Design review of a minibinder against Cuniculiplasma adenylate kinase

The site on this adenylate kinase from Cuniculiplasma posed a problem of mixed chemistry. Its largely helical surface set methionines, cysteines, a proline and a tyrosine among glutamates and aspartates, so a binder had to cover nonpolar groups while accommodating the negative charges beside them.

The target sequence, possibly one domain of the protein, was: MHLSGAMNMNFNISVTGVPGTGKSTLCNLLASSGYEVIDLNKFSIKVGCTQNDEVDLDCLIQWIRSDMGKILDSHYSHLLPSFAVILMECSPEVLEKRLMERGYNRKKITENMDCLMSDCIWYECTENYPRNRILRLNTDDNKESKNLVDAVNFIRKMEMKHNGT

The starting design, an 86-residue minibinder, was: MYRIYLGIETGKGTAEEVERGKEELRRDYERAYSAGSAELAEIYASLLEAFDIYLEFVESGDEEILEEALEILRYAQYRLRKALSR

Backbone model:
């Protein structure tokens, strides 16, 4: 079942969160539901927007238009031209376990845990978006179907909001 | 400081661990104050406040006190990350 024709968005939706909070799982489900997803880490490499093995946001912003109709997938996507944001979260204990299972070294685990515990992405979102354009989804219990339903409902609400004055 | 912050976030950090963290934060506060950085000094003072409120939680077990400490702690940590990244 596709929603093609009914879901021709003129705006972007950011899916963001600290690595390990469930962004890829949700984005894969959104892609299977007919949304067009950009993996920003892969895209930045493809277009040459990396500097010292890190993403160059000033470069990347020049490639990302506000009206592309894309789901923007990365831990920094909320800093790009998007109408609304889906913020993926989990508890610190769950995140630490997931990062250890992924084989992250101690330094990388600490960096991601510091970001999560400081709520830094949440505060960055509230600085750039009104609260009613931010959806927070928790992945502690891995209820993927519920999170997909909530995400799709939110995106449809944002489409109505963006198109309706 | 990572383990101390994690202990506070989970409500499992001991008073002894938090007191050790306060000693480090007091030194950070004094350095910021002496260097004339009002912003950093205020941030470290907020971190110290959050640690003090957490210590009240350790004594009382009152989850509302823990929530108060976490709100202050998270915002102060965000301000610190932002200030140090400039």
């Amino acid at each position: 079942m596709h929603l093609s024709g009914a879901m021709n968005m003129n705006f972007n939706i950011s899916v963001t969160g600290v690595p390990g909070t469930g962004k890829s799982t949700l984005c894969n489900l959104l892609a299977s539901s007919g949304y067009e997803v950009i993996d920003l880490n892969k895209f930045s490499i493809k277009v040459g927007c990396t500097q010292n093995d890190e993403v160059d946001l000033d470069c990347l912003i020049q490639w990302i238009r506000s009206d592309m109709g894309k789901i923007l997938d990365s831990h920094y996507s909320h800093l790009l031209p998007s109408f609304a944001v889906i913020l993926m979260e989990c508890s610190p204990e769950v995140l630490e376990k997931r990062l250890m299972e992924r084989g992250y070294n101690r330094k990388k685990i600490t960096e991601n845990m510091d970001c999560l515990m400081s709520d830094c992405i949440w505060y960055e979102c509230t600085e750039n978006y009104p609260r009613n354009r931010i959806l927070r989804l928790n992945t502690d219990d891995n209820k993927e179907s519920k999170n997909l339903v909530d995400a799709v409902n939110f995106i449809r609400k944002m489409e109505m909001k963006h198109n309706g004055t | 400081m990572y383990r101390i912050y994690l202990g506070i976030e989970t409500g499992k950090g001991t008073a002894e661990e938090v007191e050790r963290g306060k000693e480090e934060l007091r030194r950070d506060y004094e350095r910021a104050y002496s260097a004339g950085s009002a912003e950093l000094a205020e941030i470290y003072a907020s971190l110290l406040e959050a640690f003090d409120i957490y210590l009240e939680f350790v004594e009382s077990g009152d989850e509302e006190i823990l929530e108060e400490a976490l709100e202050i702690l998270r915002y102060a940590q965000y301000r610190l990350r932002k200030a140090l990244s400039r």

All verdicts on binding rest on computed structures and their computed interfaces, with nothing measured. At the start, binder helix 1 lay against target residues E93, E96, T110, M113 and M117, while binder helix 4 met a stretch from C115 to E127. Throughout, residues numbered up to 82 belong to the binder, and those from 92 upward to the target. Each variant was made from the current lead, initially the starting design, and compared with it.

Variant 1. The binder bearing L6F was predicted to stick to the target better than the starting design. In helix 1, leucine had touched only target M117, whereas phenylalanine reached P92, E93, E96 and M113 as well. The broad ring probably filled space that leucine had left open, covering proline, methionine and the carbon stems of the glutamates. This variant became the current lead.

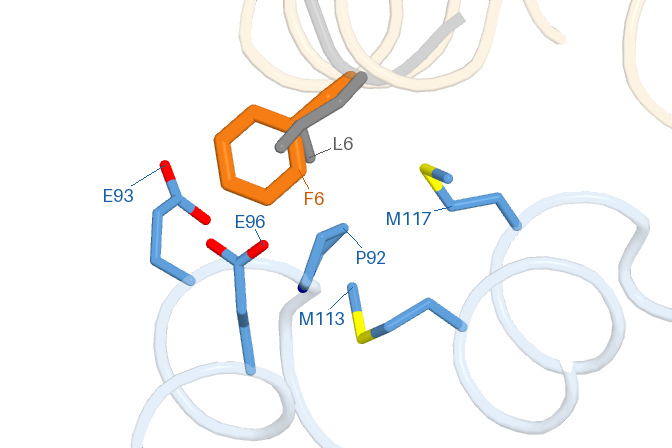
L6F, with the old side chain in gray, the new one in orange, and target P92, E93, E96, M113 and M117 in blue. The close-ups each come from a single predicted structure, whose polar contacts are dashed; the description keeps to bonds found in a majority of the models.

Variant 2. What V18A did to predicted binding was reduce it. Neither valine nor alanine at this helix 2 position kept up any target contact. Elsewhere, binder Y2 gained contacts with E96 and I109 and a backbone hydrogen bond to D114, while Y78 stopped resting against E127. The smaller side chain may have shifted the binder's helices, though the contacts gave no clear explanation. V18 stayed.

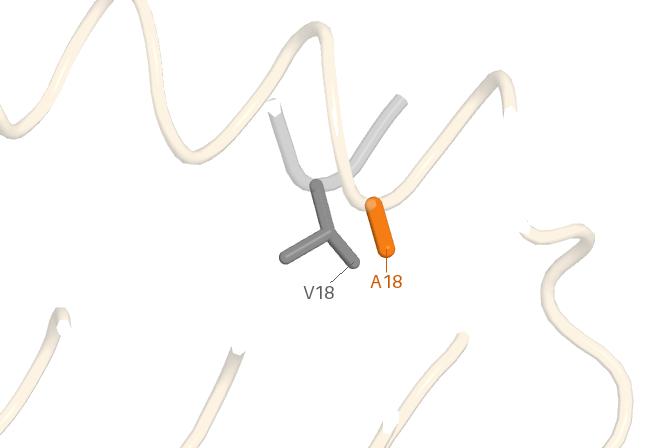
V18A, with no target residue near enough to be drawn.

Variant 3. Predicted affinity following Y78R decreased sharply. The helix 4 tyrosine had lain against target C120, Y123 and E127 and hydrogen-bonded to E127; with arginine, the binder could not be placed reliably. A positive charge might seem suited to a nearby glutamate, but it apparently could not replace a ring that covered nonpolar surface while presenting a hydroxyl. Y78 was kept.

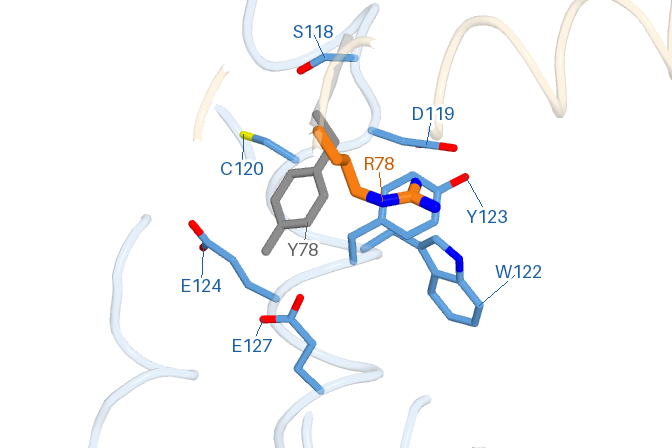
Y78R laid onto the earlier design's pose, with target residues including C120, Y123, E124 and E127.

Variant 4. With E59D, the modelled complex seemed about as tightly bound as the current lead. This helix 3 position had no lasting target contact with either acid. Shortening it while preserving its charge presumably left the interface undisturbed, and the edit was not carried forward.

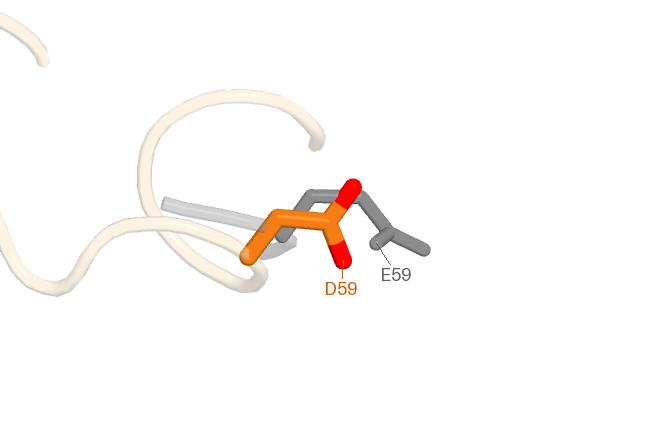
E59D, where the target lies too far away to be drawn.

Variant 5. On this prediction, Y2H would make binding much weaker. Near the start of helix 1, tyrosine had hydrogen-bonded to target E96 and rested on M113 and M117. The histidine variant had no dependable placement on the target. Its shorter, more polar ring probably could not both cover the methionines and reach the glutamate, so Y2 remained.

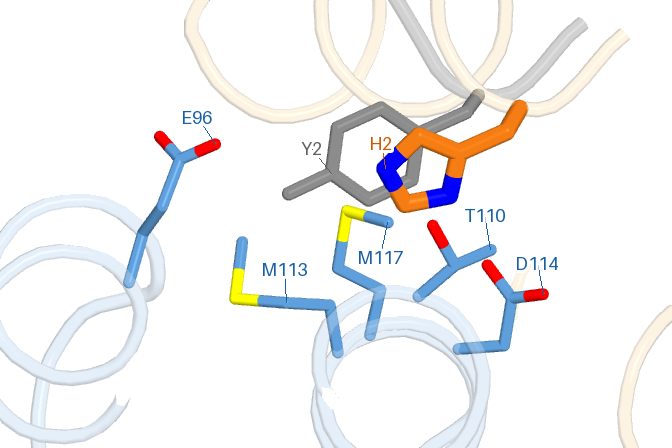
Y2H beside target E96, T110, M113, D114 and M117.

Variant 6. R81N amounted to a setback in predicted binding. Arginine in helix 4 had lain across target C115 and C120, while asparagine only grazed S118. Arginine had formed no salt bridge, which suggested that its value came from a long side chain able to cover the cysteines. The current lead kept R81.

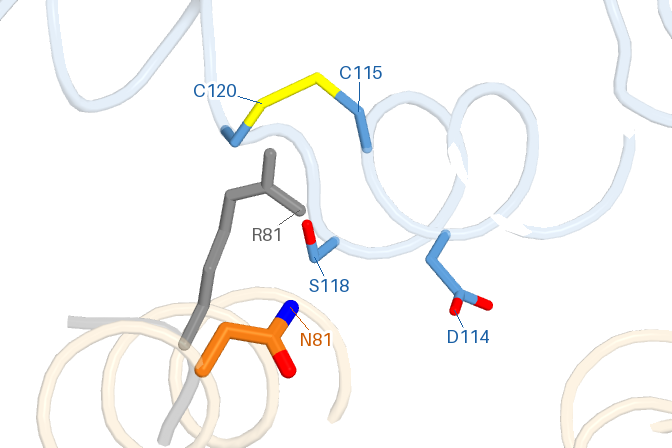
R81N with target D114, C115, S118 and C120.

Variant 7. The binder bearing F6Y was expected to hold the target less well than the current lead. Tyrosine still touched P92, M113 and M117, but it exchanged phenylalanine's packing against E93 and E96 for a hydrogen bond to E96. Binder R3 also lost its salt bridge to that glutamate. The hydroxyl may have competed for an acid that already had partners, and F6 was retained.

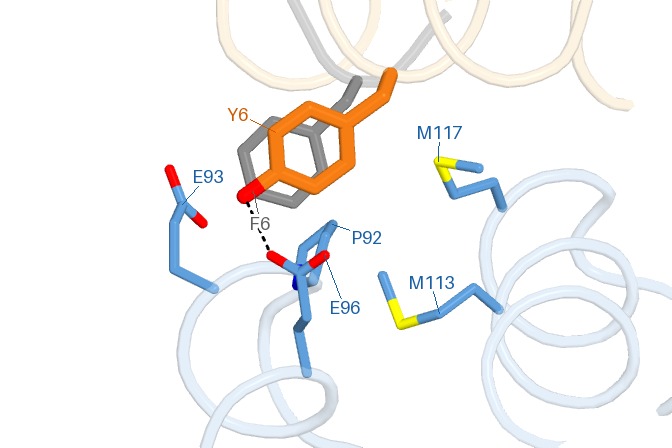
F6Y among target P92, E93, E96, M113 and M117.

Variant 8. R74K improved predicted binding. Arginine in helix 4 had simply leaned on D119, in a target loop. Lysine kept that contact and added a salt bridge to D119 and a hydrogen bond to the M117 backbone. Its compact charged tip probably fitted there better, enough to outweigh the loss of Y78 packing and the K82 salt bridge at E127. The variant, carrying L6F+R74K, became the current lead.

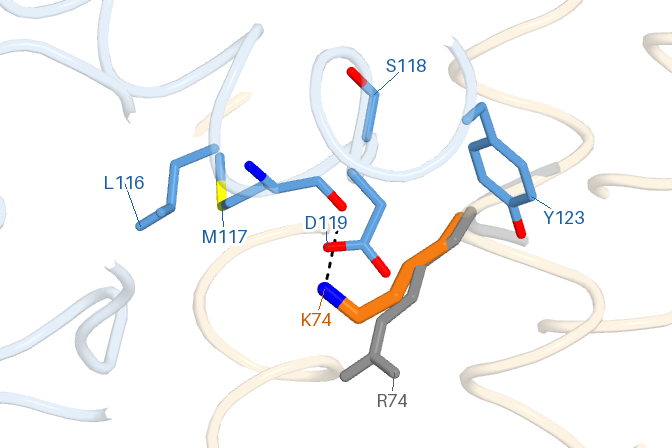
R74K next to target L116, M117, S118, D119 and Y123.

Variant 9. Following Y2K, computed affinity fell steeply. Tyrosine had again been hydrogen-bonding to target E96 and covering M113 and M117, and with lysine no trustworthy arrangement of the complex emerged. Lysine could in principle pair with E96, but it offers no flat face to the methionines. Together with Y2H, this suggested a need for both tyrosine's broad ring and its hydroxyl's reach. Y2 stayed.

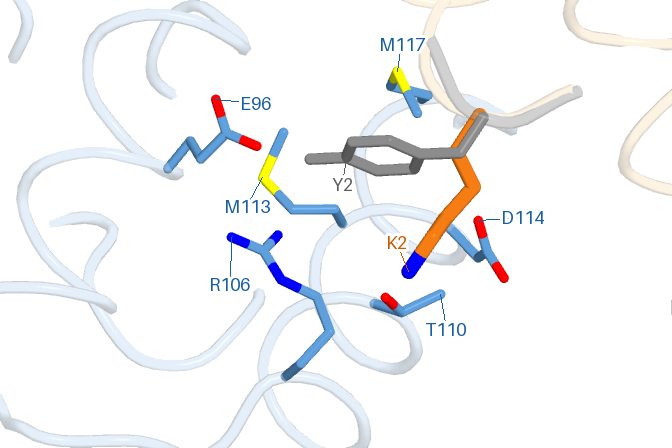
Y2K superimposed on the earlier design's pose, with target residues including E96, T110, M113 and M117.

Variant 10. With T10N, the predicted complex seemed far more loosely bound. Threonine in helix 1 had rested against target E93, and the asparagine variant could not be positioned with confidence. That lone contact hardly explained so large a change, although losing threonine's methyl group and bringing an amide into a close fit may have contributed. The edit was dropped.

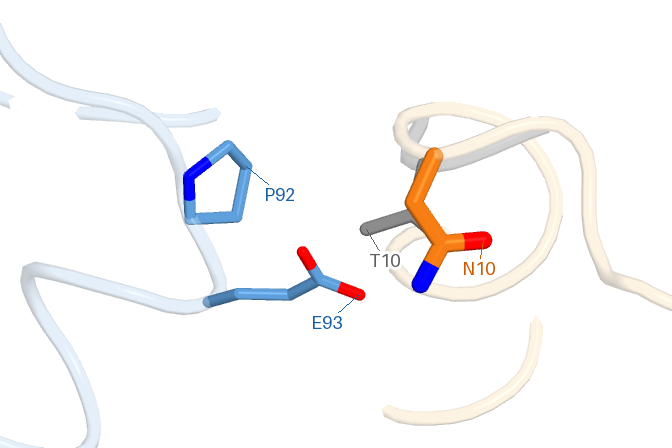
T10N placed on the earlier design's pose, beside target P92 and E93.

Variant 11. According to the prediction, Q77N would weaken binding. Both amides at this helix 4 position lay against target S118, and binder K82 even regained its salt bridge to E127. The contacts therefore did not account for the decline; the shorter side chain may simply have fitted less snugly. Q77 was kept.

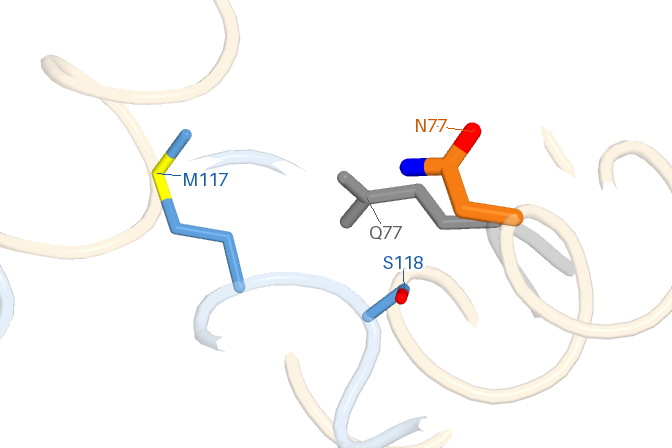
Q77N near target M117 and S118.

Variant 12. For K74N, the computed result was a large setback. Lysine's packing and salt bridge at target D119, along with its hydrogen bond to the M117 backbone, gave way to just a hydrogen bond to D119. Asparagine lacks both the length and the charge of lysine and arginine, and the position appeared to need one or both. K74 remained in the current lead.

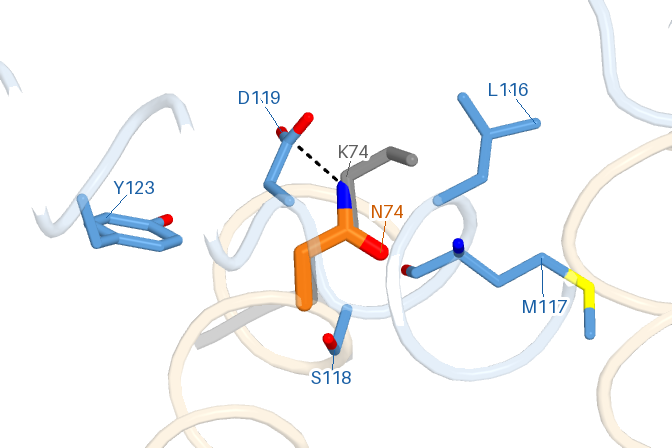
K74N with target L116, M117, S118, D119 and Y123.

Variant 13. The binder bearing E9L was predicted to stick about as well as the current lead. Leucine in helix 1 rested on target M117 just as glutamate had, while binder K74 lost its hydrogen bond to that residue's backbone. Any benefit from a greasier neighbor for methionine may have been offset by that loss. The edit was not adopted.

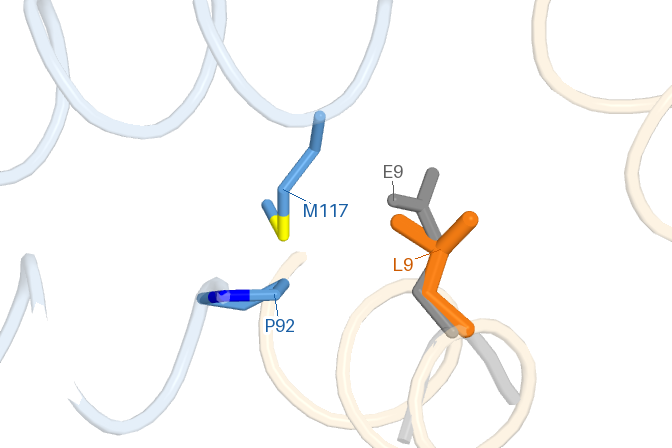
E9L beside target P92 and M117.

Variant 14. The effect of E9Y on modelled binding was to reduce it. Tyrosine kept glutamate's contact with target M117 and extended to P92, and K74 again lost its backbone hydrogen bond. Leucine had incurred the same loss without a net penalty, so that alone was an unlikely cause. The large ring may have been awkward to accommodate, and it was not carried forward.

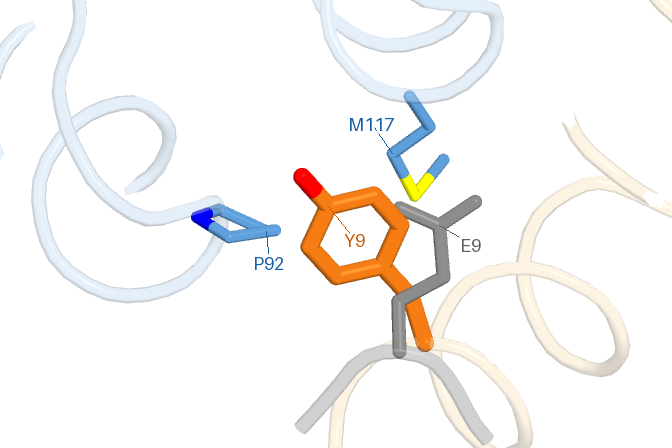
E9Y with target P92 and M117.

Variant 15. Predicted affinity following E9H increased. Histidine rested on target M117 as glutamate had, and also hydrogen-bonded to its backbone, while K74 gave up its own bond there. Binder Y2 gained a contact with T110, and the K82 salt bridge to E127 returned. Histidine probably suited the position because it combined packing with a backbone bond that glutamate, leucine and tyrosine had not made. This variant became the current lead.

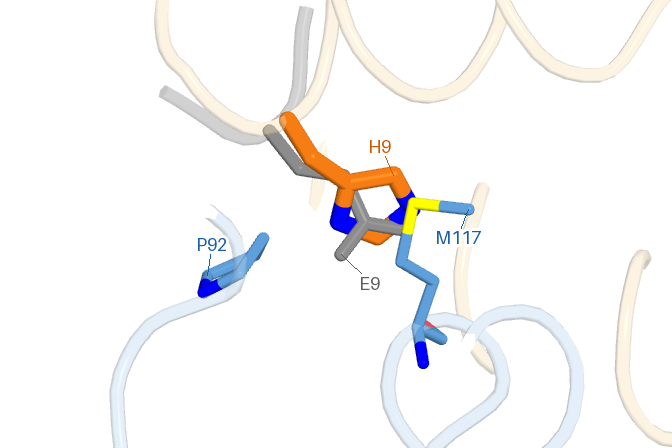
E9H alongside target P92 and M117.

Variant 16. With F6I, the computed complex seemed much more loosely bound. Isoleucine held on to target M113 and M117 but lost phenylalanine's contacts with P92, E93 and E96. Binder R81 gained a salt bridge to D114, while K82 lost its bridge to E127. As with the original leucine, a nonpolar side chain without the ring apparently could not span this patch. F6 stayed.

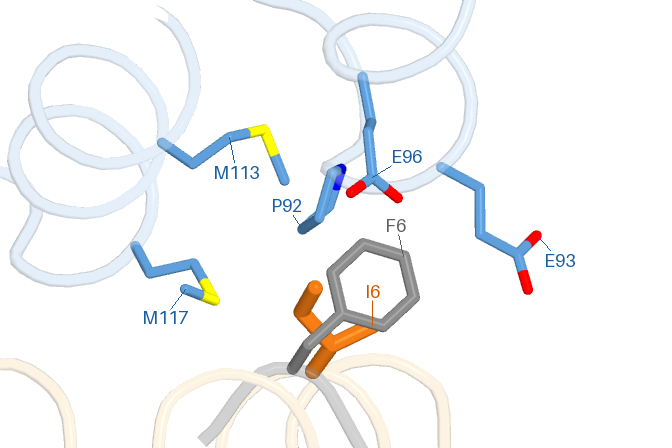
F6I among target P92, E93, E96, M113 and M117.

Variant 17. On this prediction, F57Y would leave binding essentially unchanged. Neither ring at this helix 3 position made a persistent contact with the target, so the added hydroxyl presumably had little bearing on the interface. The current lead kept F57.

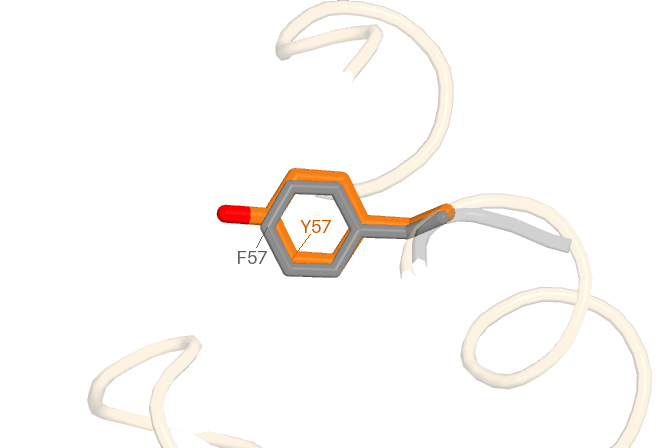
F57Y, with no target residue close enough to appear.

Variant 18. Y5F came out as a roughly neutral change in predicted binding. Both side chains at this helix 1 position lay against target M117. The ring seemed to supply that contact, with the hydroxyl adding little, and the edit was not taken forward.

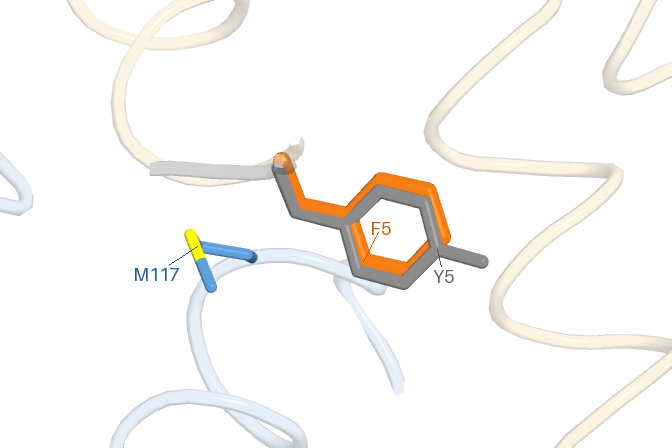
Y5F against target M117.

The best design overall was variant 15, carrying L6F+E9H+R74K. It was predicted to bind far better than the starting design, and its interface was modelled with confidence.

Its sequence was: MYRIYFGIHTGKGTAEEVERGKEELRRDYERAYSAGSAELAEIYASLLEAFDIYLEFVESGDEEILEEALEILKYAQYRLRKALSR

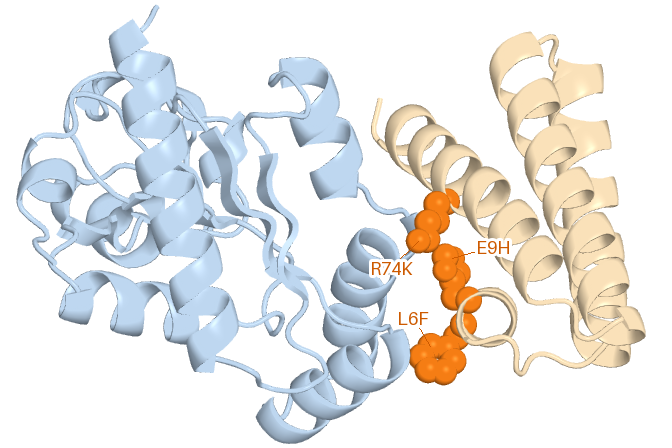
The whole final complex, with the target in pale blue, the binder in pale orange and the side chains that differ from the start as orange spheres.

On binder helix 1, the predictions favored rings gathered around target M113 and M117. Position 2 did best as tyrosine, which also reached E96, and position 6 as phenylalanine, which spanned from the methionines to P92, E93 and E96. Position 5 accepted tyrosine or phenylalanine. Histidine at 9 added a hydrogen bond to the M117 backbone, and threonine was preferred to asparagine at 10, against E93.

On helix 4, the predictions favored lysine at 74 for target D119, glutamine at 77 against S118, tyrosine at 78 across C120 and Y123 with a hydrogen bond to E127, and arginine at 81 over the cysteines. Binder R3 and K82 formed salt bridges with E96 and E127, and Y75 rested on Y123, but these positions were never varied.

The predictions argued against replacing the tyrosines at 2 and 78 with positive charges, despite the acids nearby, and against histidine at 2. They also disfavored tyrosine or a branched aliphatic side chain at 6, tyrosine at 9, shortening 74, 77 or 81 to asparagine, and trimming V18 to alanine, even though it lay outside the interface. Overall, they favored broad coverage of the target's nonpolar groups, with polar tips long enough to reach its acids and backbone.